The target was adenosylcobinamide amidohydrolase from Actinomycetes.

Target sequence: MTPSRPDRMIDAPEPIVGGPDEGSAMGSPGTRLPRQRGELLTRQEEGLGLHHLVWRLGPGWRACSSAVLGGGIGPRAWILNAQVPGGYPRLDPERHLAEIAAAEALDGSGAGLMTAADVTAYTAADDGGVTATVTSGLGVRGWAAVPAEGSALPQPPGTVNIVVTLPVALSDAAMVNAVATATEAKVQALLDAGLDCSGTPTDAVCVAAPDPGGHPGEPFAGPRSVWGARLARAVHRAVLESALRQA

Starting minibinder sequence: SRLFKALLGAGMWLNYLLRGLGVSEEEKEELVKKNEEAENAAENFLEFMFKHYKKNGLSKKEFAEQMKALAKFMKKEDREEFLEILKEFVKKQ

Predicted starting complex, target first:
């Protein structure tokens, strides 16, 4: 009997959540497989096979993101990054993402991102417990600051979607700081790949971490903080790999 | 309607534009429903968009430039037809 569901999200080491626990010798936390890593899945829409990445975070997580569905800061039990056709014909992307999530039995509030890029070509990188996962379509790319006469939507979108998962809780300010740090690392990676751009007009970043639950959380996520530096390296590596594959 | 389907070919750009203008899900549903089979779907679309540009304090010039940018996603024949409709629409405003 041959396997009927090829699952390619395998074999990368999982980061250790929350650092060493000196007070617990009970049970090995070993592998923390699906929480921080996206699961690649397939769906059929209008006779077309499409892919999406799902993070099943569960309760006790929150995200800060520019996601189409569930953007902003708040509790998020799942993340979805869904491929859609290039000539996307729907005007209800939030409902569309919610439908995909329902088909995957995702409960609670989540964050949903959307891309015309080939989701099966995602890249991922780990650094010190931080995981970054990237899908990118760089056919249309440029700099954020364009002359006023260029208008807000002059060109078809490319997209760089970045999902970052951390094993420690961040303060509200640090969540925002982490989004900024991820964006800086993206730009650095694109420049290191030889591309004269900061990204695309429709890039999105989603940073997810455990909910601090009334505690303050880590106060900083800038590029020279412990967690910000790890995040920056993970994002840089994943974006660079993605960009070089498209060269 | 042919031109309306062609405008939807802008895909994610149109969705992000509508979101940035604060267009509700109910308004988007009505736009689609009204124009799936309408003969004057392009004019209806332009009226809808211009209303939201005005609501957001955006100029007639900004509206016209953005509609021209959306037209770049259309096949040449559809684009030329849409741009002519846009030209006449802007004159009336």
């Amino acid at each position: 009997m041959t396997p009927s569901r090829p699952d390619r999200m395998i074999d990368a080491p999982e980061p250790i959540v929350g650092g060493p626990d000196e007070g617990s010798a009970m049970g090995s936390p070993g592998t923390r497989l699906p929480r921080q890593r996206g699961e690649l899945l397939t769906r059929q829409e209008e006779g077309l096979g499409l892919h999406h990445l799902v993070w099943r975070l569960g309760p006790g997580w929150r995200a800060c993101s520019s996601a189409v569905l569930g953007g902003g800061i708040g509790p998020r039990a799942w993340i979805l990054n869904a491929q859609v056709p290039g000539g996307y014909p729907r005007l209800d992307p939030e409902r569309h993402l919610a439908e995909i999530a329902a088909a995957e039995a995702l409960d609670g509030s989540g964050a949903g991102l959307m891309t015309a890029a080939d989701v099966t070509a995602y890249t991922a990188a780990d650094d010190g417990g931080v995981t970054a996962t990237v899908t990118s379509g760089l056919g249309v790319r440029g700099w954020a600051a364009v002359p006023a006469e260029g208008s807000a939507l002059p060109q078809p979108p490319g997209t760089v979607n970045i999902v970052v998962t951390l094993p420690v809780a961040l303060s509200d300010a640090a969540m925002v700081n982490a989004v900024a740090t991820a964006t800086e690392a993206k730009v650095q990676a694109l420049l290191d790949a030889g591309l004269d751009c900061s990204g695309t007009p429709t890039d999105a970043v989603c940073v997810a971490a455990p909910d601090p639950g009334g505690h303050p959380g880590e106060p900083f996520a800038g590029p020279r903080s412990v967690w910000g530096a790890r995040l920056a390296r993970a994002v840089h590596r994943a974006v660079l790999e993605s960009a070089l594959r498209q060269a | 309607s042919r031109l309306f389907k062609a405008l939807l070919g802008a895909g994610m750009w149109l969705n992000y534009l509508l979101r940035g203008l604060g267009v509700s899900e109910e308004e988007k549903e009505e736009l689609v429903k009204k124009n799936e089979e309408a003969e004057n779907a392009a004019e209806n679309f332009l009226e809808f968009m211009f209303k939201h540009y005005k609501k957001n304090g955006l100029s007639k010039k900004e509206f016209a430039e953005q509609m021209k940018a959306l037209a770049k996603f259309m096949k040449k024949e559809d684009r030329e037809e849409f741009l002519e409709i846009l030209k006449e629409f802007v004159k009336k405003q």

All structures and outcomes below were computed, and none has been measured in the lab.

The first variant carried M12L in helix 1 of the binder. The starting design had no reliable placement on the target, so no contacts could be assigned to M12. It would seem that M12L left predicted affinity about where it was. The variant could not be placed either, which left the role of this side chain unclear. The starting design remained the parent sequence.

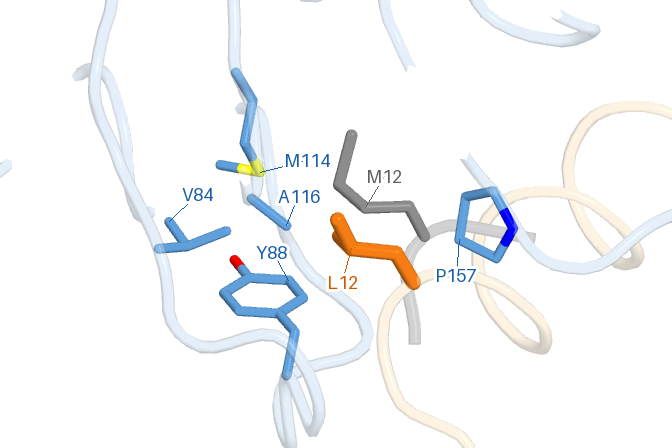
M12L near target V84, Y88, M114, A116 and P157, with the old side chain in gray, the new one in orange and target residues in blue. These views use one predicted model apiece and draw its polar contacts as dashes; the discussion ignores those that don't recur across predictions.

W13A was examined next, at a helix 1 position whose contacts were likewise unknown. Predicted binding was greatly enhanced by it. The binder now took up a defined position, with A13 against target L153 and P157. The bulky indole had probably kept the helix from approaching this target loop, where a methyl group could fit. This variant became the parent sequence.

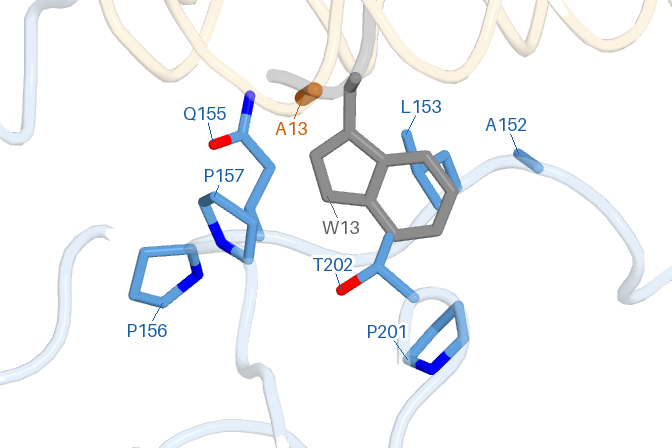
W13A with target L153, Q155, P156, P157 and T202.

Q66W replaced a helix 4 glutamine that lay against target A152 and L153 and hydrogen-bonded to the L153 backbone. With Q66W on the binder, predicted binding went down relative to the parent sequence. The variant had no dependable binding mode. Tryptophan may have been too large and rigid to reproduce the way glutamine met the target backbone.

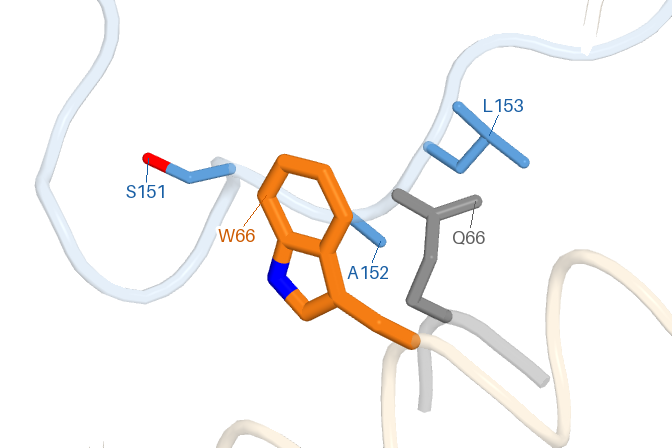
Q66W with target S151, A152 and L153.

L8W enlarged a helix 1 leucine that touched target P89 and L91. The mutation appeared to leave modelled affinity far lower, and the binder could no longer be positioned with confidence. Both side chains are hydrophobic, so size or shape was the likely problem at this part of the target loop.

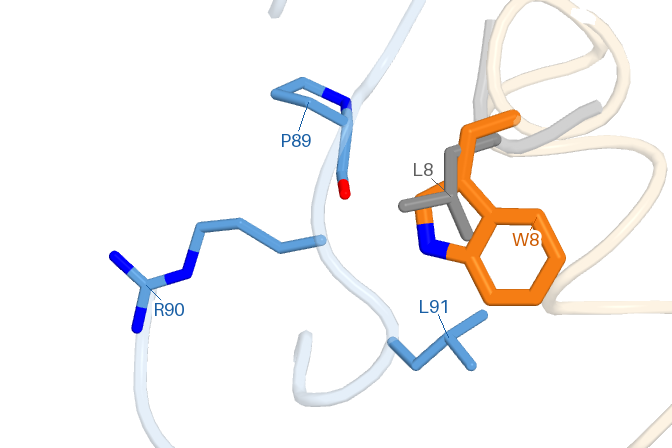
L8W with target P89, R90 and L91.

The next variant tested V32A, in helix 2, where the valine rested on target L91. Computed binding was diminished by it. A32 only grazed L91, and binder L18 also lost its contact with that residue. Shortening the side chain probably loosened the hydrophobic cluster around the target leucine, and the parent sequence kept V32.

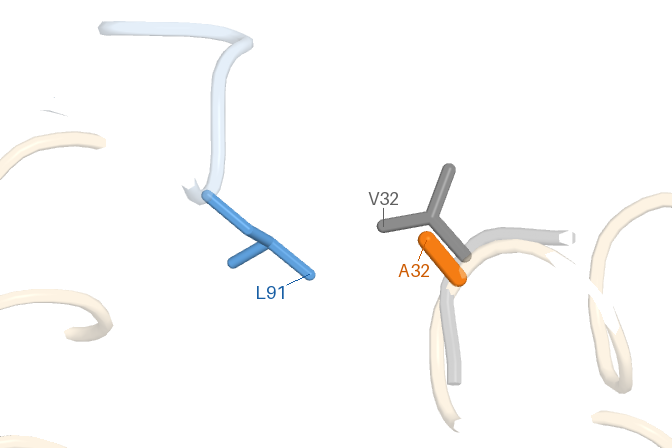
V32A with target L91.

L18H changed the helix 1 leucine that also sat against target L91. With this mutation on the binder, predicted binding fell far below that of the parent sequence. No reliable complex emerged. A polar imidazole was presumably a poor substitute for an aliphatic side chain next to the target leucine.

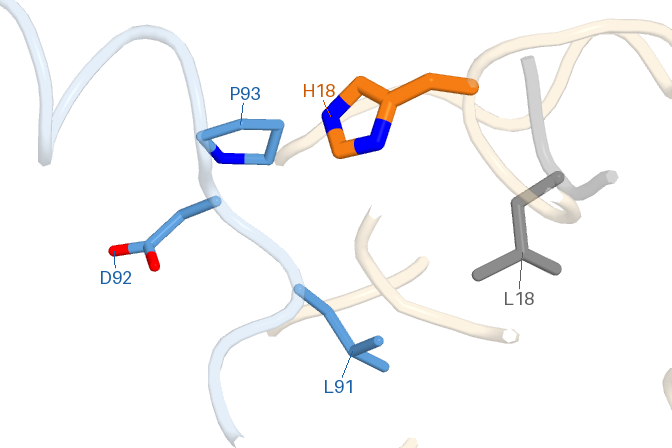
L18H, overlaid on the pose of the parent sequence, with target L91, D92 and P93.

Y16R replaced a helix 1 tyrosine that contacted target T202. It would seem that Y16R left predicted affinity much lower. The binder's placement became uncertain, so no contacts could be read for arginine. A flexible, charged side chain may have been unable to supply the flat packing surface of the aromatic ring.

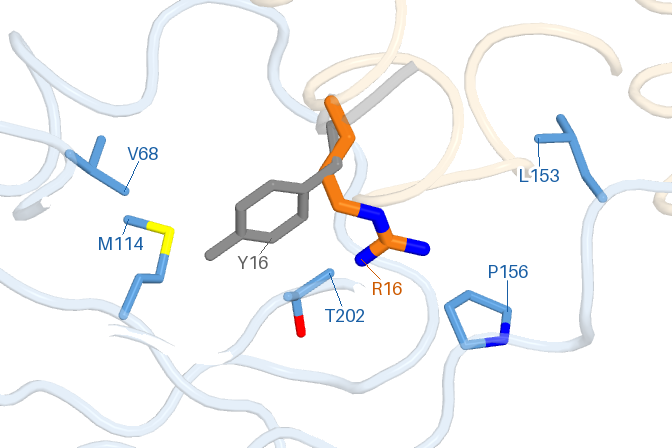
Y16R with target V68, M114, L153, P156 and T202.

L8R/L14F/A71Y was examined as a single variant. In helix 1, L8 had touched target P89 and L91, and L14 had touched L91, while A71 in helix 4 had no consistent target contact. Modelled binding was sharply diminished, and the complex lost its defined arrangement. Added charge or bulk beside target L91 could have been responsible, but the effects of the three mutations could not be separated.

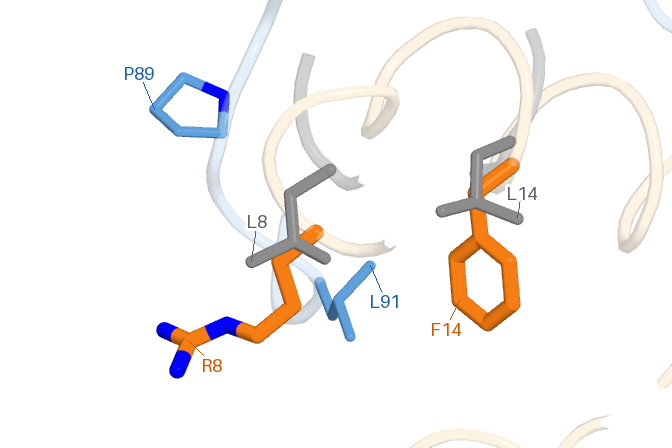
L8R and L14F with target P89 and L91.

Q66R returned to the binder glutamine that contacted target A152 and L153 and bonded to the L153 backbone. With Q66R on the binder, computed binding dropped steeply against the parent sequence. This variant had no trustworthy placement. Since tryptophan had also fared poorly here, the site seemed to suit the length and neutral amide of glutamine better than a larger side chain, whether aromatic or charged.

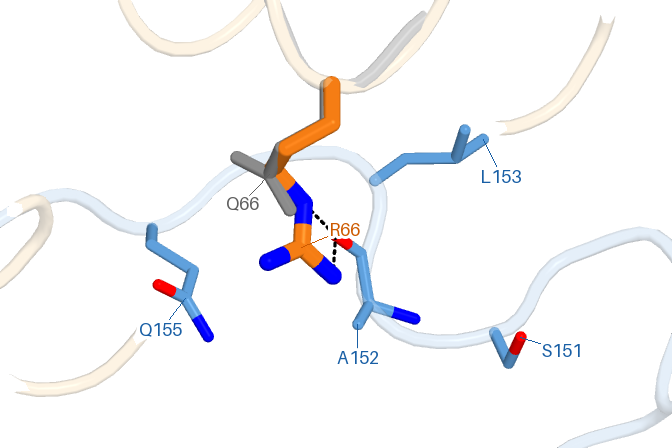
Q66R with target S151, A152, L153 and Q155.

F73N changed a phenylalanine in a binder loop, where the ring leaned on target Q155 and P156. The mutation appeared to leave predicted affinity far higher. N73 hydrogen-bonded to the backbone of target Q155, and the contacts of helix 1 shifted too. Binder M12 gained contact with target P157 as A13 lost it, the A13 backbone formed a hydrogen bond to Q155, and binder Y16 reached target V68. The smaller, polar residue probably let this target loop settle more favorably against the helix. W13A/F73N became the parent sequence.

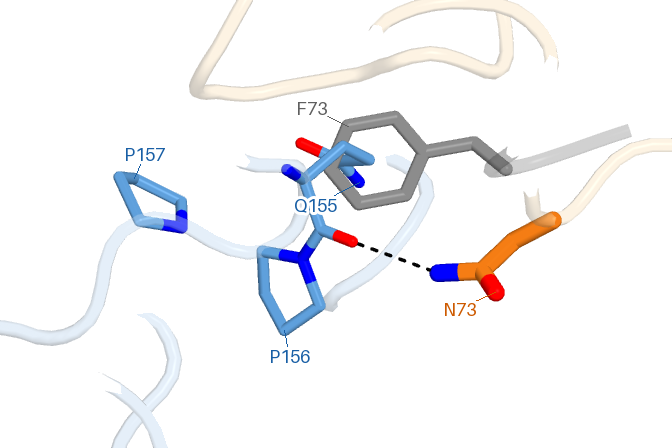
F73N with target Q155, P156 and P157.

Y16Q was then tested at the binder tyrosine, which by now lay against target V68, M114 and T202. Predicted binding was greatly diminished by it, and no clear binding mode remained. Neutral glutamine had done badly just as charged arginine had, which suggested that the shared problem was loss of the aromatic ring from a largely nonpolar patch.

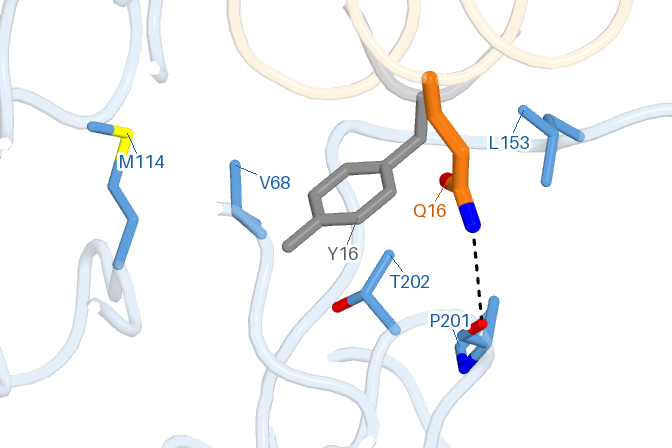
Y16Q with target V68, M114, L153, P201 and T202.

N15R replaced a helix 1 asparagine that nestled among target Y88, L91 and P93 and hydrogen-bonded to the R90 backbone. With N15R on the binder, modelled binding was far down on the parent sequence. The variant could not be placed reliably. Arginine was probably too long for a spot where a short amide could both fit against the loop and bond to its main chain.

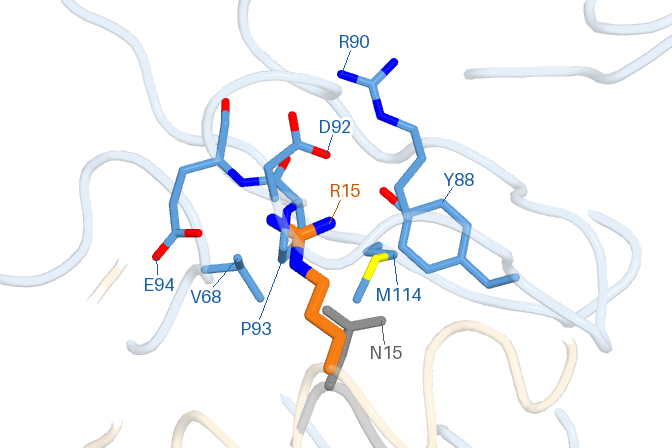
N15R, overlaid on the pose of the parent sequence, with target residues including Y88, R90, D92 and P93.

A13S/Y16R/N73H altered helix 1 and the binder loop together. A13 had touched target L153 and Q155, with a hydrogen bond from its own backbone to Q155. Y16 had contacted target V68, M114 and T202, and N73 had bonded to the Q155 backbone. It would seem that the combination left predicted affinity far lower. There was no dependable complex to inspect. Y16R had been damaging alone and might have been enough to explain this result, so little could be concluded about A13S or N73H.

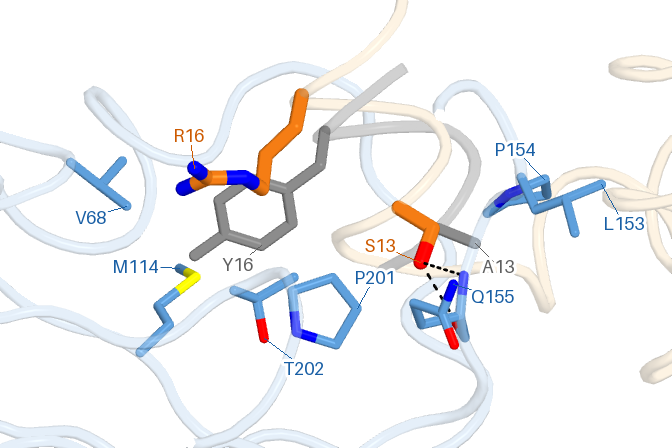
A13S and Y16R with target V68, M114, L153, Q155 and T202.

E29D was examined in helix 2, where the glutamate formed a salt bridge with target R95. Computed binding was essentially unaffected by it. The shorter aspartate made only marginal contact with R95, which suggested that the salt bridge contributed little in this setting. The mutation was not carried forward from this variant.

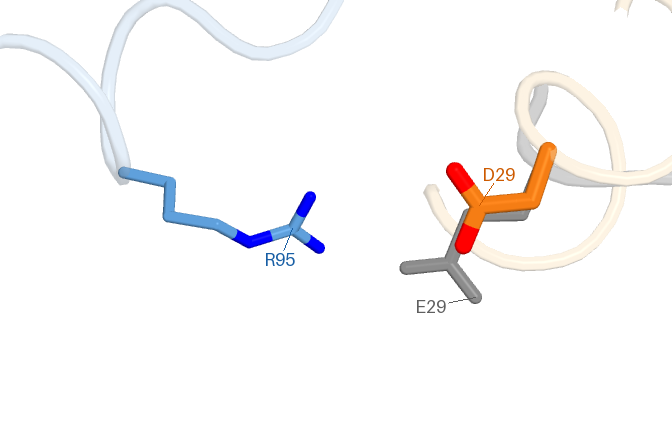
E29D with target R95.

M12L/E25Q/E29D combined mutations in helices 1 and 2. M12 had touched target V84, M114, T115, A116 and P157, E25 had only brushed target L91 and D92, and E29 had paired with R95. With these mutations on the binder, predicted binding went up relative to the parent sequence. L12 kept most of the methionine's contacts, exchanging T115 for Y88. Q25 hydrogen-bonded to the L91 backbone and lay against D92 and R95, and this time D29 formed a salt bridge with R95.

Removing a negative charge beside target D92 may have helped helix 2 approach the loop. However, E25Q was never tested alone, and M12L had been tested only in a binder with no defined placement, so no single mutation could take the credit. All three entered the parent sequence.

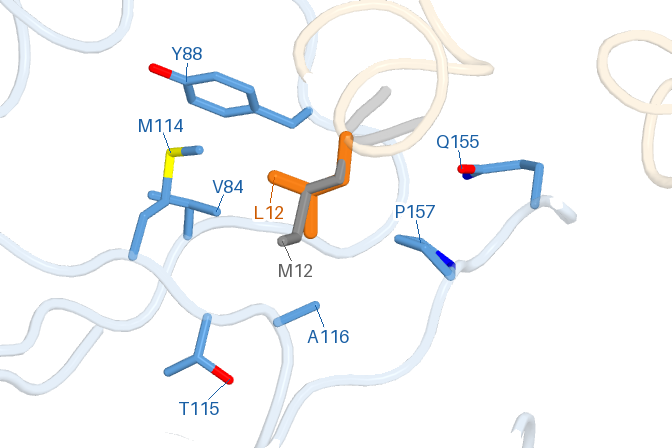
M12L with target V84, Y88, M114, T115, A116 and P157.

F50Y added a hydroxyl to a helix 3 phenylalanine that made no lasting contact with the target. It appeared to leave modelled affinity about where it was. Y50 did not engage the target consistently either, which probably explained the lack of effect, and the parent sequence kept F50.

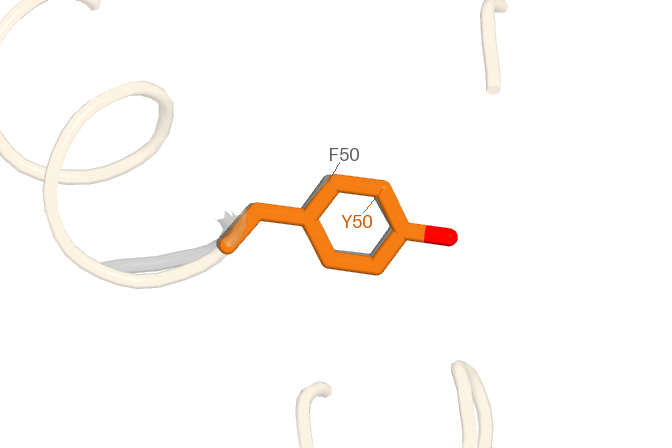
F50Y, with no target residue close enough to be drawn.

The best design overall was W13A/F73N with the later addition of M12L/E25Q/E29D. It was predicted to bind far better than the starting design, and its interface was modelled with confidence.

Final sequence: SRLFKALLGAGLALNYLLRGLGVSQEEKDELVKKNEEAENAAENFLEFMFKHYKKNGLSKKEFAEQMKALAKNMKKEDREEFLEILKEFVKKQ

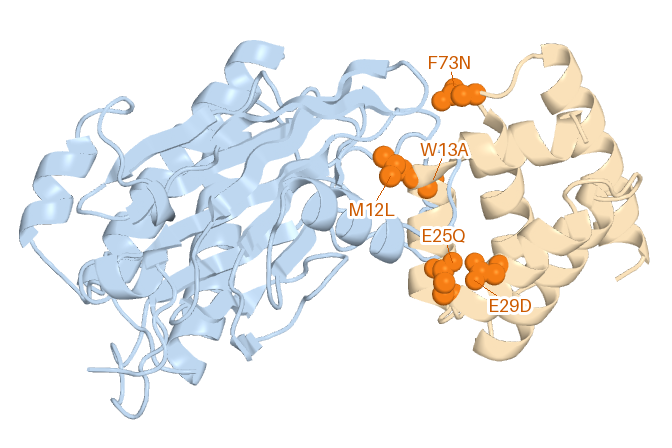
The whole final complex, with the target in pale blue, the binder in pale orange and the side chains that differ from the start as orange spheres.

Taken together, the predictions favored a binder that held two target loops, one around L91 and the other from A152 to P157. At the first, binder L8, L14, L18 and V32 gathered around target L91. Medium-sized aliphatic side chains suited this cluster, while tryptophan at 8, histidine at 18 and alanine at 32 each lowered predicted binding. Nearby, the short amide of binder N15 bonded to the target R90 backbone, and binder Q25 and K28 bonded to the L91 backbone. An acidic residue at 29 paired with target R95, although its length alone made little difference.

At the second loop, the predictions favored a small residue at binder position 13 and neutral amides at 66 and 73, which bonded to the backbone of target L153 and Q155 respectively. Helix 1 also supplied a hydrophobic residue at 12, against target V84, Y88, M114, A116 and P157, and a tyrosine at 16, against V68, M114 and T202. The choices to avoid, as modelled, were large aromatics at 13, 66 and 73, arginine at 15 or 66, and a flexible polar side chain in place of the ring at 16.